Side-chain substitutions in a minibinder against centromere protein S

Centromere protein S from Zymoseptoria tritici offers a binder a largely helical surface on which leucine, isoleucine and valine lie among lysines and glutamates. The chemical problem is to cover the nonpolar side chains closely without crowding them, while leaving their charged neighbours either solvated or suitably paired.

Target sequence: MPSLASDDAINDERLKSALWYAVGKIVDEVTLSQGLNASPHFIGGLSELVAAKISAVSTDLEAFAQHDGRTTIGSKDVLLLARNNEALRAALQEKADEMKAKDKRAVR

Starting minibinder, 70 residues: SEKKLEKAIDKLFKALAPAFEEIFKNLSKQIQLLITVVTLFSVLEKFSKKGGISIDILEKIRDYILKKLE

Structure prediction before any mutation:
Amino acid sequence: MPSLASDDAINDERLKSALWYAVGKIVDEVTLSQGLNASPHFIGGLSELVAAKISAVSTDLEAFAQHDGRTTIGSKDVLLLARNNEALRAALQEKADEMKAKDKRAVR
Amino acid sequence: SEKKLEKAIDKLFKALAPAFEEIFKNLSKQIQLLITVVTLFSVLEKFSKKGGISIDILEKIRDYILKKLE
Repeated sequence: MPSLASDDAINDERLKSALWYAVGKIVDEVTLSQGLNASPHFIGGLSELVAAKISAVSTDLEAFAQHDGRTTIGSKDVLLLARNNEALRAALQEKADEMKAKDKRAVR
Repeated sequence: SEKKLEKAIDKLFKALAPAFEEIFKNLSKQIQLLITVVTLFSVLEKFSKKGGISIDILEKIRDYILKKLE
């Protein structure tokens, strides 16, 4: 088996670079419209927050599915991530219901 | 302006979506989309609390991100 640490480091660096670039673009566009420039430290902090959140979301979704005895993440697990934001949860629920209706039609 | 903010959100979405496609490649594209939307909003919500982004701007962000589900 290849070393996970080596593969993880390469994948993490590529993910962080893509997030840093995207975050920088967002911050620049928002601050430029307001006549401001964001510091590199602010952009770096947001990029690290995004990376940390991706890891946390991945861990939570796996734990939610495993607790329910599943190895596959489904929409109900994603709804749990949004449990404290009703507007977001309701929109996610509507989309999940739409997906299930389409699946029933396709299986028929 | 509102359109510049939307463009910036699109770029972050486009960076996040391939990452989740790689991490969750065994899941349907629709589930990957839901994960990306929740994560994107959660990041921006958390950052708004630290960066002083107004609630009005955060609600516009939420509404725009929710359009990605349509």

All structures here are computed, and each effect on binding is a prediction from the modelled interface rather than a measurement.

The starting design has three helices. The first rests on target Ile26 and Ile54, the second runs along a nonpolar stretch that includes target Leu46, Val57, Val78 and Met99, and the third meets the target around Leu88 and Leu92. Substitutions are always in the binder. Each mutant is made from, and compared with, the incumbent, meaning the best design so far.

1. Leu16→Tyr with Phe24→Met gives a large predicted loss. In the incumbent, Leu16 lies against target Ile54, and Phe24, in a loop, covers target Ser58 and Ile73. The mutant has no reliable pose, so its contacts cannot be read. Tyrosine may crowd the first site, or flexible methionine may fill the second less well than a ring. The starting design is kept.

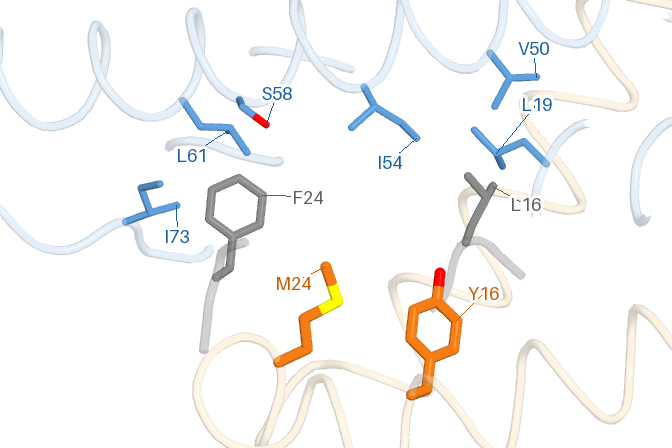
Leu16→Tyr and Phe24→Met laid onto the incumbent's pose near target Ile54, Ser58 and Ile73, with old side chains gray, new ones orange and target residues blue. Here and below, any dashes link polar atoms that lie close in one sampled model; the description keeps to bonds found in a majority of the models.

2. The mutant carrying Gln30→Tyr and Ile31→Arg is predicted to bind far more weakly. Both original residues, in the second helix, touch target Met99, and Ile31 also reaches target Gly74 and Ser75. Adding a ring and a charge side by side leaves no dependable placement, and this pair alone cannot show which is responsible.

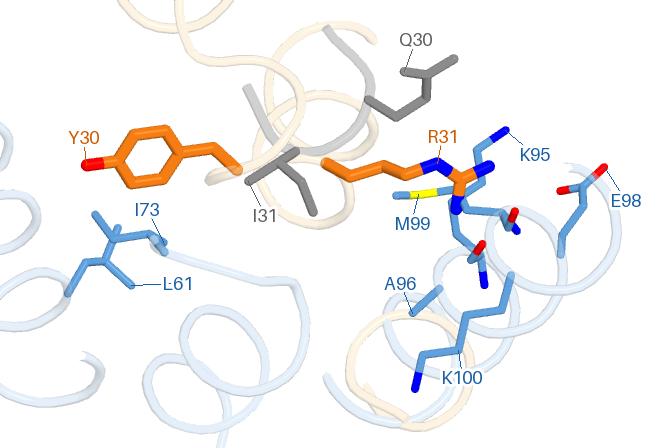
Gln30→Tyr and Ile31→Arg laid onto the incumbent's pose near target Ile73, Lys95 and Met99.

3. A large predicted loss follows Ala8→Lys with Phe20→Tyr. In the first helix, Ala8 only grazes target Ile26, while Phe20 rests on target Ile54. Each substitution brings a polar group towards a nonpolar neighbour, but the bound arrangement is too uncertain to implicate either.

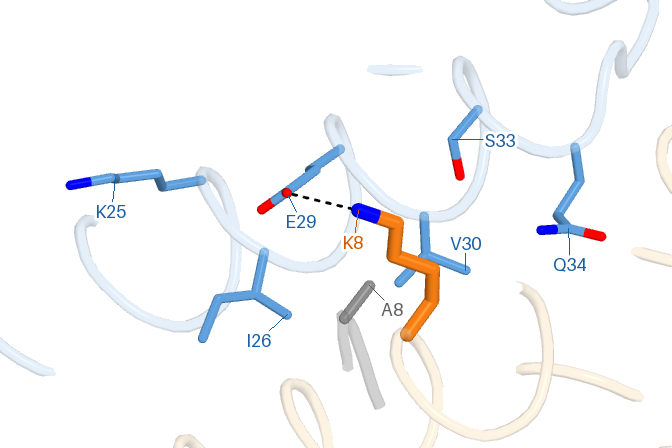
Ala8→Lys near target Lys25, Ile26 and Glu29.

4. Ile31→Arg alone produces a large predicted loss, so it is damaging even without the tyrosine of mutant 2. Isoleucine fits against target Gly74, Ser75 and Met99, whereas the arginine mutant finds no settled position. A long, charged side chain probably suits this close, uncharged contact poorly.

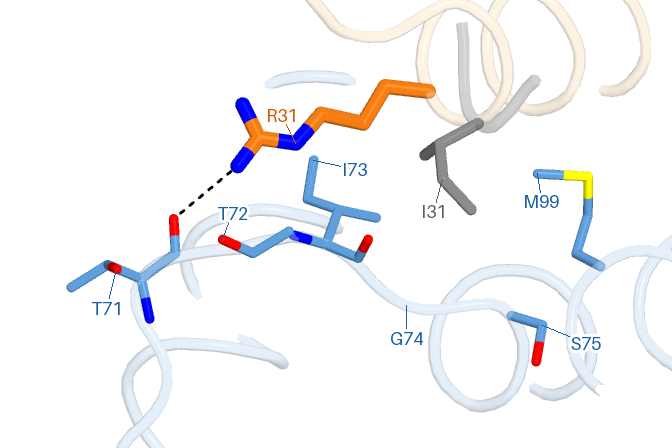
Ile31→Arg near target Gly74, Ser75 and Met99.

5. With Ala8→Ile and Leu34→Val, binding is predicted to be much weaker. Leu34, in the second helix, spans target Val78, Leu92, Lys95 and Met99. The shorter valine may fail to bridge them, and isoleucine may be too bulky where Ala8 approaches target Ile26. No trustworthy structure emerges to separate these explanations.

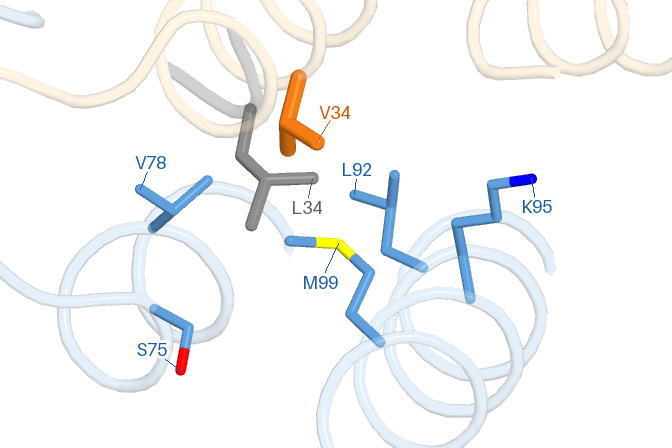
Leu34→Val among target Val78, Leu92, Lys95 and Met99.

6. Glu45→Ile gives a predicted loss. This second-helix glutamate has no persistent partner on the target, yet the mutant lacks a credible pose, so contacts do not explain the result. Exchanging a soluble, helix-friendly residue for a β-branched, nonpolar one may unsettle the binder itself.

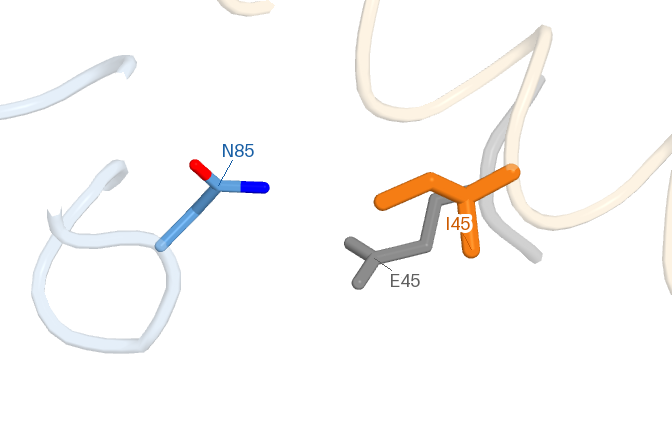
Glu45→Ile near target Asn85.

7. Thr39→Leu combined with Leu69→Ile is predicted to bind far more weakly. Thr39, in the second helix, sits on target Val57. Leu69, in the third, lies against target Ala91 and Leu92 and forms a backbone hydrogen bond with target Lys95. The mutant cannot be placed with confidence; extra bulk at the first site or altered branching at the second could spoil the fit.

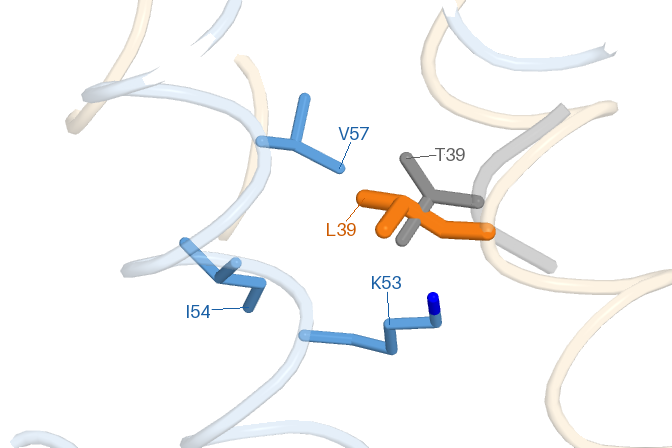
Thr39→Leu near target Lys53, Ile54 and Val57.

8. On its own, Gln30→Tyr brings a large predicted loss. Glutamine lies along target Met99, and no reliable complex is obtained with tyrosine. Although aromatic rings often pair well with methionine, this one may be too broad or rigid for the space. Each half of mutant 2 is therefore unfavorable separately.

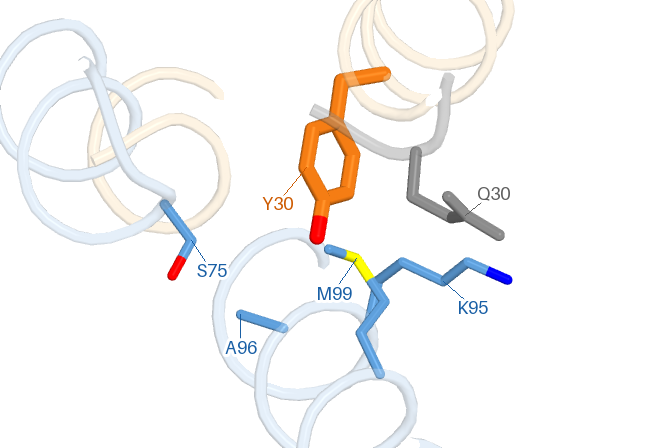
Gln30→Tyr laid onto the incumbent's pose near target Ser75, Lys95 and Met99.

9. Val43→Asp with Leu66→Val results in a large predicted loss. Val43, in the second helix, contacts target Val50 and Lys53, and Leu66, in the third, contacts target Leu88 and Ala91. Aspartate could in principle pair with the lysine, but would have to shed water beside a valine, while Val66 has less reach than leucine. With the pose uncertain, both remain suspects.

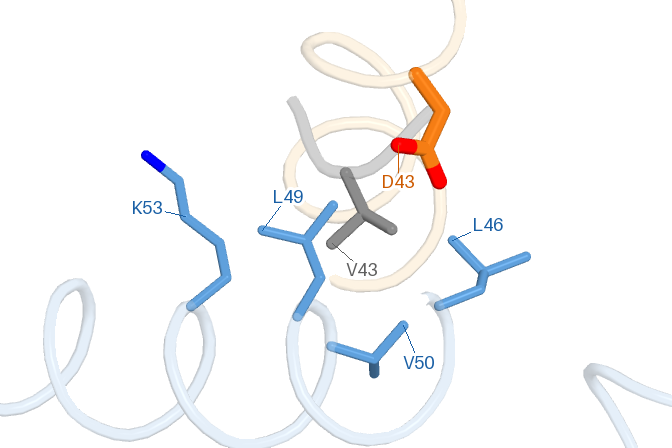
Val43→Asp laid onto the incumbent's pose near target Leu49, Val50 and Lys53.

10. The charge reversal Lys7→Glu is predicted to bind more weakly. Lys7, in the first helix, makes no lasting target contact, and the mutant has no well-defined placement. Repulsion from nearby target Glu29 is conceivable, but no modelled contact demonstrates it.

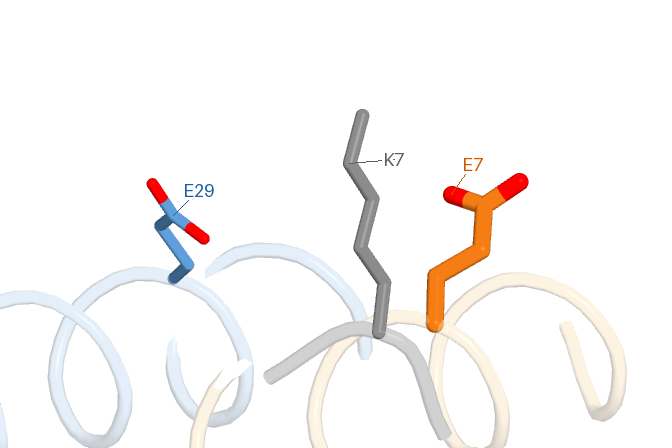
Lys7→Glu near target Glu29.

11. Leu5→Gln also gives a predicted loss. This first-helix leucine has no consistent hold on the target, and the glutamine mutant does not dock convincingly. The contacts offer no explanation, though a nonpolar side chain may be useful so near target Val30.

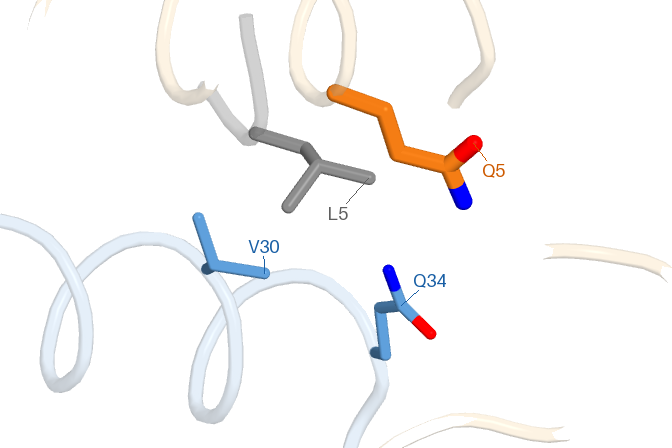
Leu5→Gln near target Val30 and Gln34.

12. For Leu66→His, the outcome is a predicted loss. Leucine covers target Leu88 and Ala91, and the flat, polar imidazole is probably a poorer match for these aliphatic groups. The mutant's own pose is too doubtful to confirm this.

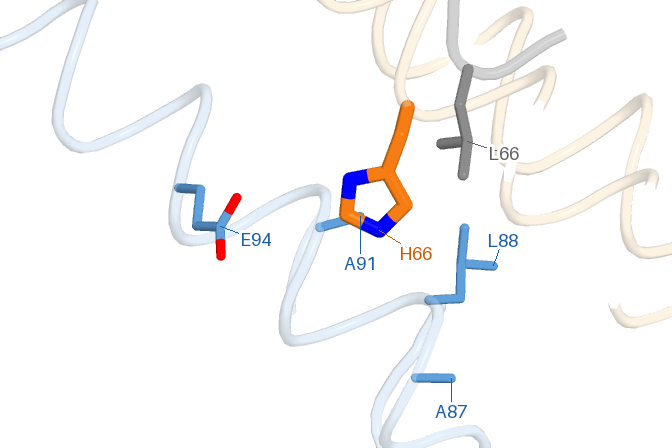
Leu66→His near target Ala87, Leu88 and Ala91.

13. Ile35→Ser with Val43→Ile is predicted to bind much more weakly. Serine removes most of the second-helix side chain that covers target Leu61, while isoleucine adds bulk against target Val50 and Lys53. Either a cavity or crowding could be responsible, and there is no dependable structure to decide. The starting design remains the incumbent.

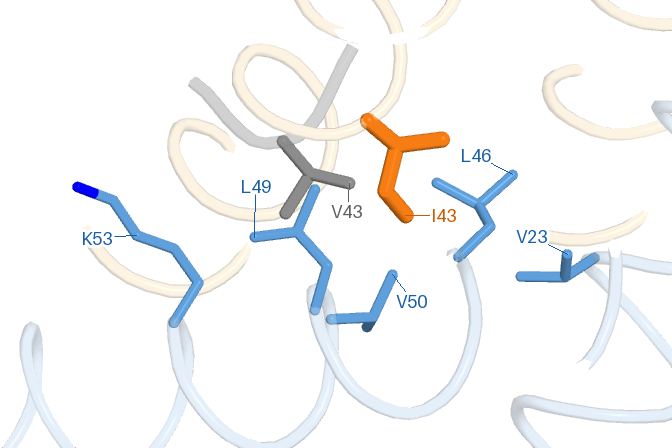
Val43→Ile laid onto the incumbent's pose near target Leu46, Val50 and Lys53.

14. Lys50→Asp gives a predicted gain. Neither side chain at this second-helix position holds a steady target contact, and the differences appear elsewhere. Binder Lys4, Ala8 and Lys11 now lie against target Glu29, Lys25 and Tyr21, respectively, while binder Ser42 loses its packing against target Lys53. The effect seems indirect, perhaps a change in charge balance that lets the first helix settle onto the target. This mutant becomes the incumbent.

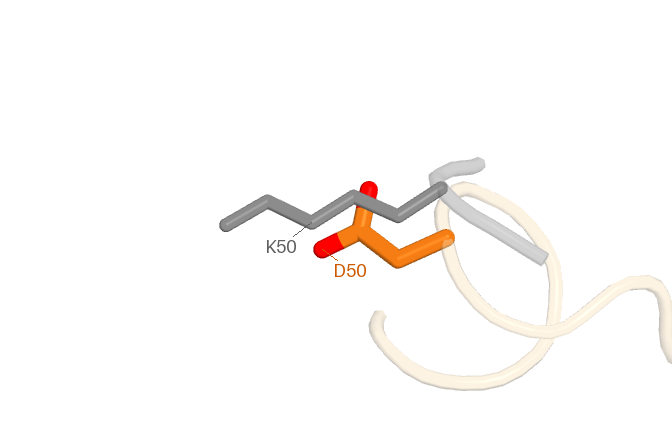
Lys50→Asp, with no target residue close enough to be drawn.

15. Ile23→Val with Ile53→Leu incurs a large predicted loss. Binder Ile23, in the first helix, just brushes target Ile54 and Ser58, and binder Ile53, in a loop, rests on target Val30. Both changes are conservative, yet the confident placement disappears. Side-chain shape may matter at either site, and the Asp50 design is retained.

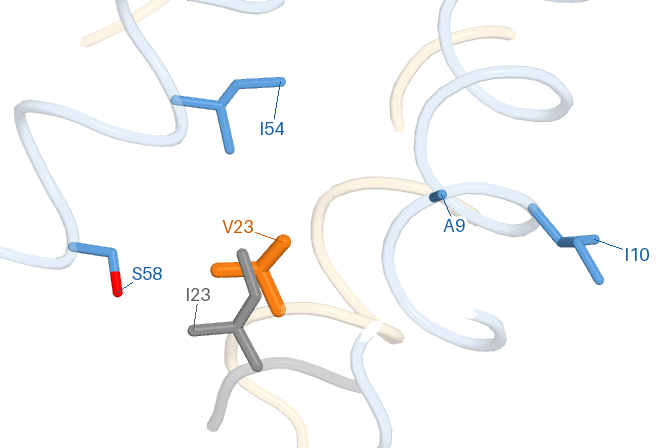
Ile23→Val near target Ile54 and Ser58.

16. Pro18→Asp with Phe20→Tyr is predicted to bind far more tightly. Position 18 has no steady target contact before or after, and Tyr20 keeps the contacts that phenylalanine makes in the incumbent, with target Ile54 and Val57. Binder Ile9 takes up contact with target Ile26 as binder Leu44 and Phe47 release it. Removing proline restores a backbone NH and may regularize the first helix, but neither substitution can be credited alone. Tyr20, also present in mutant 3, is evidently acceptable in this setting. Both are carried forward.

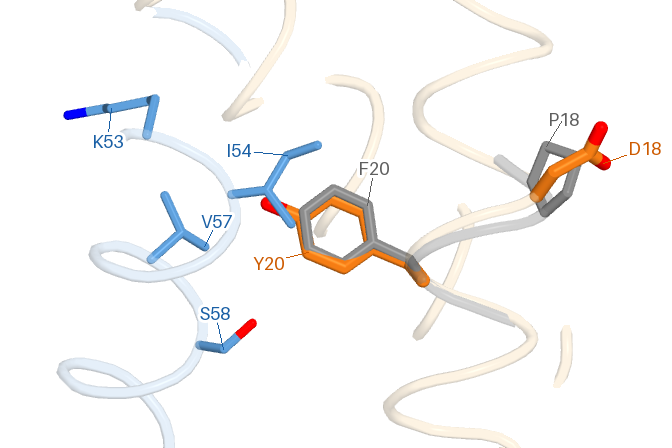
Phe20→Tyr and Pro18→Asp, with target Lys53, Ile54, Val57 and Ser58.

17. A predicted gain comes from Ala19→Arg with Gly51→Lys. Arg19, in the first helix, keeps alanine's contact with target Leu15 and extends to target Ile54. In the loop, Gly51 scarcely meets target Phe42, whereas Lys51 lies against both it and target Ala38. Both long side chains probably offer their methylene groups as packing surface, though their contributions are not separated. Elsewhere, binder Leu5, Leu12 and Phe24 gain target Val23, Val30 and Glu62 between them, while binder Lys11, Ala15 and Leu27 each lose a contact. This mutant is the new incumbent.

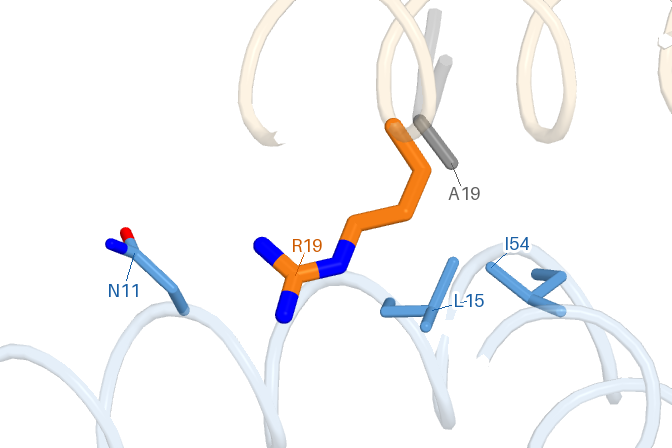
Ala19→Arg near target Asn11, Leu15 and Ile54.

18. Ala8→Lys, now alone, gives a large predicted loss. Alanine in the incumbent nestles against target Lys25 and Ile26. Lysine keeps the former and makes a salt bridge with target Glu29, but gives up Ile26. Binder Lys4, Leu5 and Lys11 also lose their contacts with target Glu29, Ile26 and Tyr21, respectively. The longer side chain appears to prop the helix away, at a cost that one ion pair does not repay. It may also have harmed mutant 3. Ala8 stays.

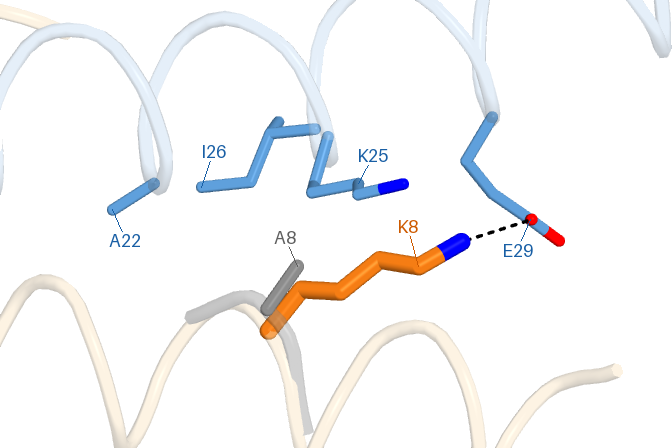
Ala8→Lys near target Ala22, Lys25, Ile26 and Glu29.

19. Arg19→Ile leaves predicted binding essentially unchanged. Isoleucine retains target Leu15 and Ile54 and adds target Ile10 and Leu19, and binder Ala15 regains target Ala18. However, binder Leu5 loses target Ile26 and Val30, and binder Ile9 also leaves Ile26. Better local packing seems to be offset further along the helix, and the incumbent keeps Arg19.

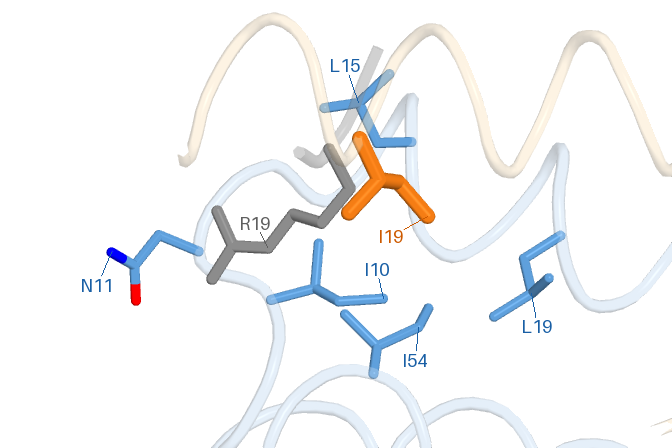
Arg19→Ile near target Ile10, Leu15, Leu19 and Ile54.

The best design overall is mutant 17, which carries Pro18→Asp, Ala19→Arg, Phe20→Tyr, Lys50→Asp and Gly51→Lys. Its interface is modelled with confidence, and it is predicted to bind far more tightly than the starting design.

Final sequence: SEKKLEKAIDKLFKALADRYEEIFKNLSKQIQLLITVVTLFSVLEKFSKDKGISIDILEKIRDYILKKLE

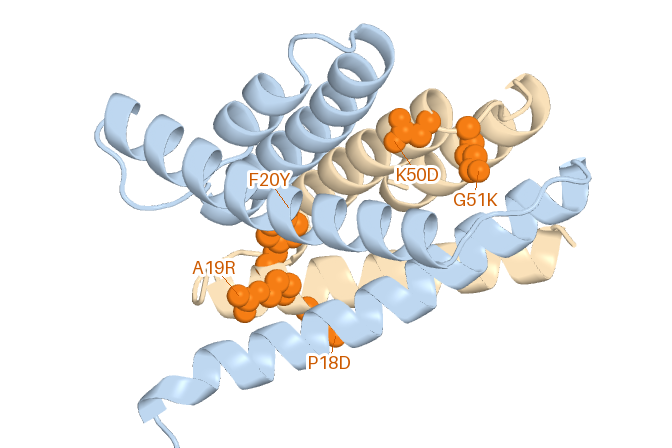
The whole final complex, with the target pale blue, the binder pale orange and side chains that differ from the start as orange spheres.

The predictions favor close, mostly nonpolar coverage of this target. In the first helix, binder Leu5, Ile9 and Leu12 gather around target Ile26, and a small residue at position 8 appears to let them approach. Binder Leu16, an aromatic ring at 20 and the aliphatic part of residue 19 cover target Ile54, with arginine and isoleucine serving about equally at 19. At the margin, binder Glu22 forms a salt bridge with target Arg14.

The rest of the interface draws on binder Phe24 and Ile35 over target Leu61, Gln30 and Ile31 beside target Met99, and Leu34, Val38 and Leu69 around target Leu92. Binder Val43 meets target Val50, while Phe47, Asp50 and Lys51 adjoin target Phe42. Many of these residues are varied only in pairs or not at all, so their modelled roles are clearer than their individual requirements.

The predictions most strongly disfavor lysine at binder position 8, tyrosine at 30 and arginine at 31. They also disfavor Gln5, Glu7, Ile45 and His66, although these are tested only in the starting design, whose pose appears easily disturbed. What the models favor is a well-seated first helix and snug nonpolar contacts, with charged side chains confined to edges where they do not displace that packing.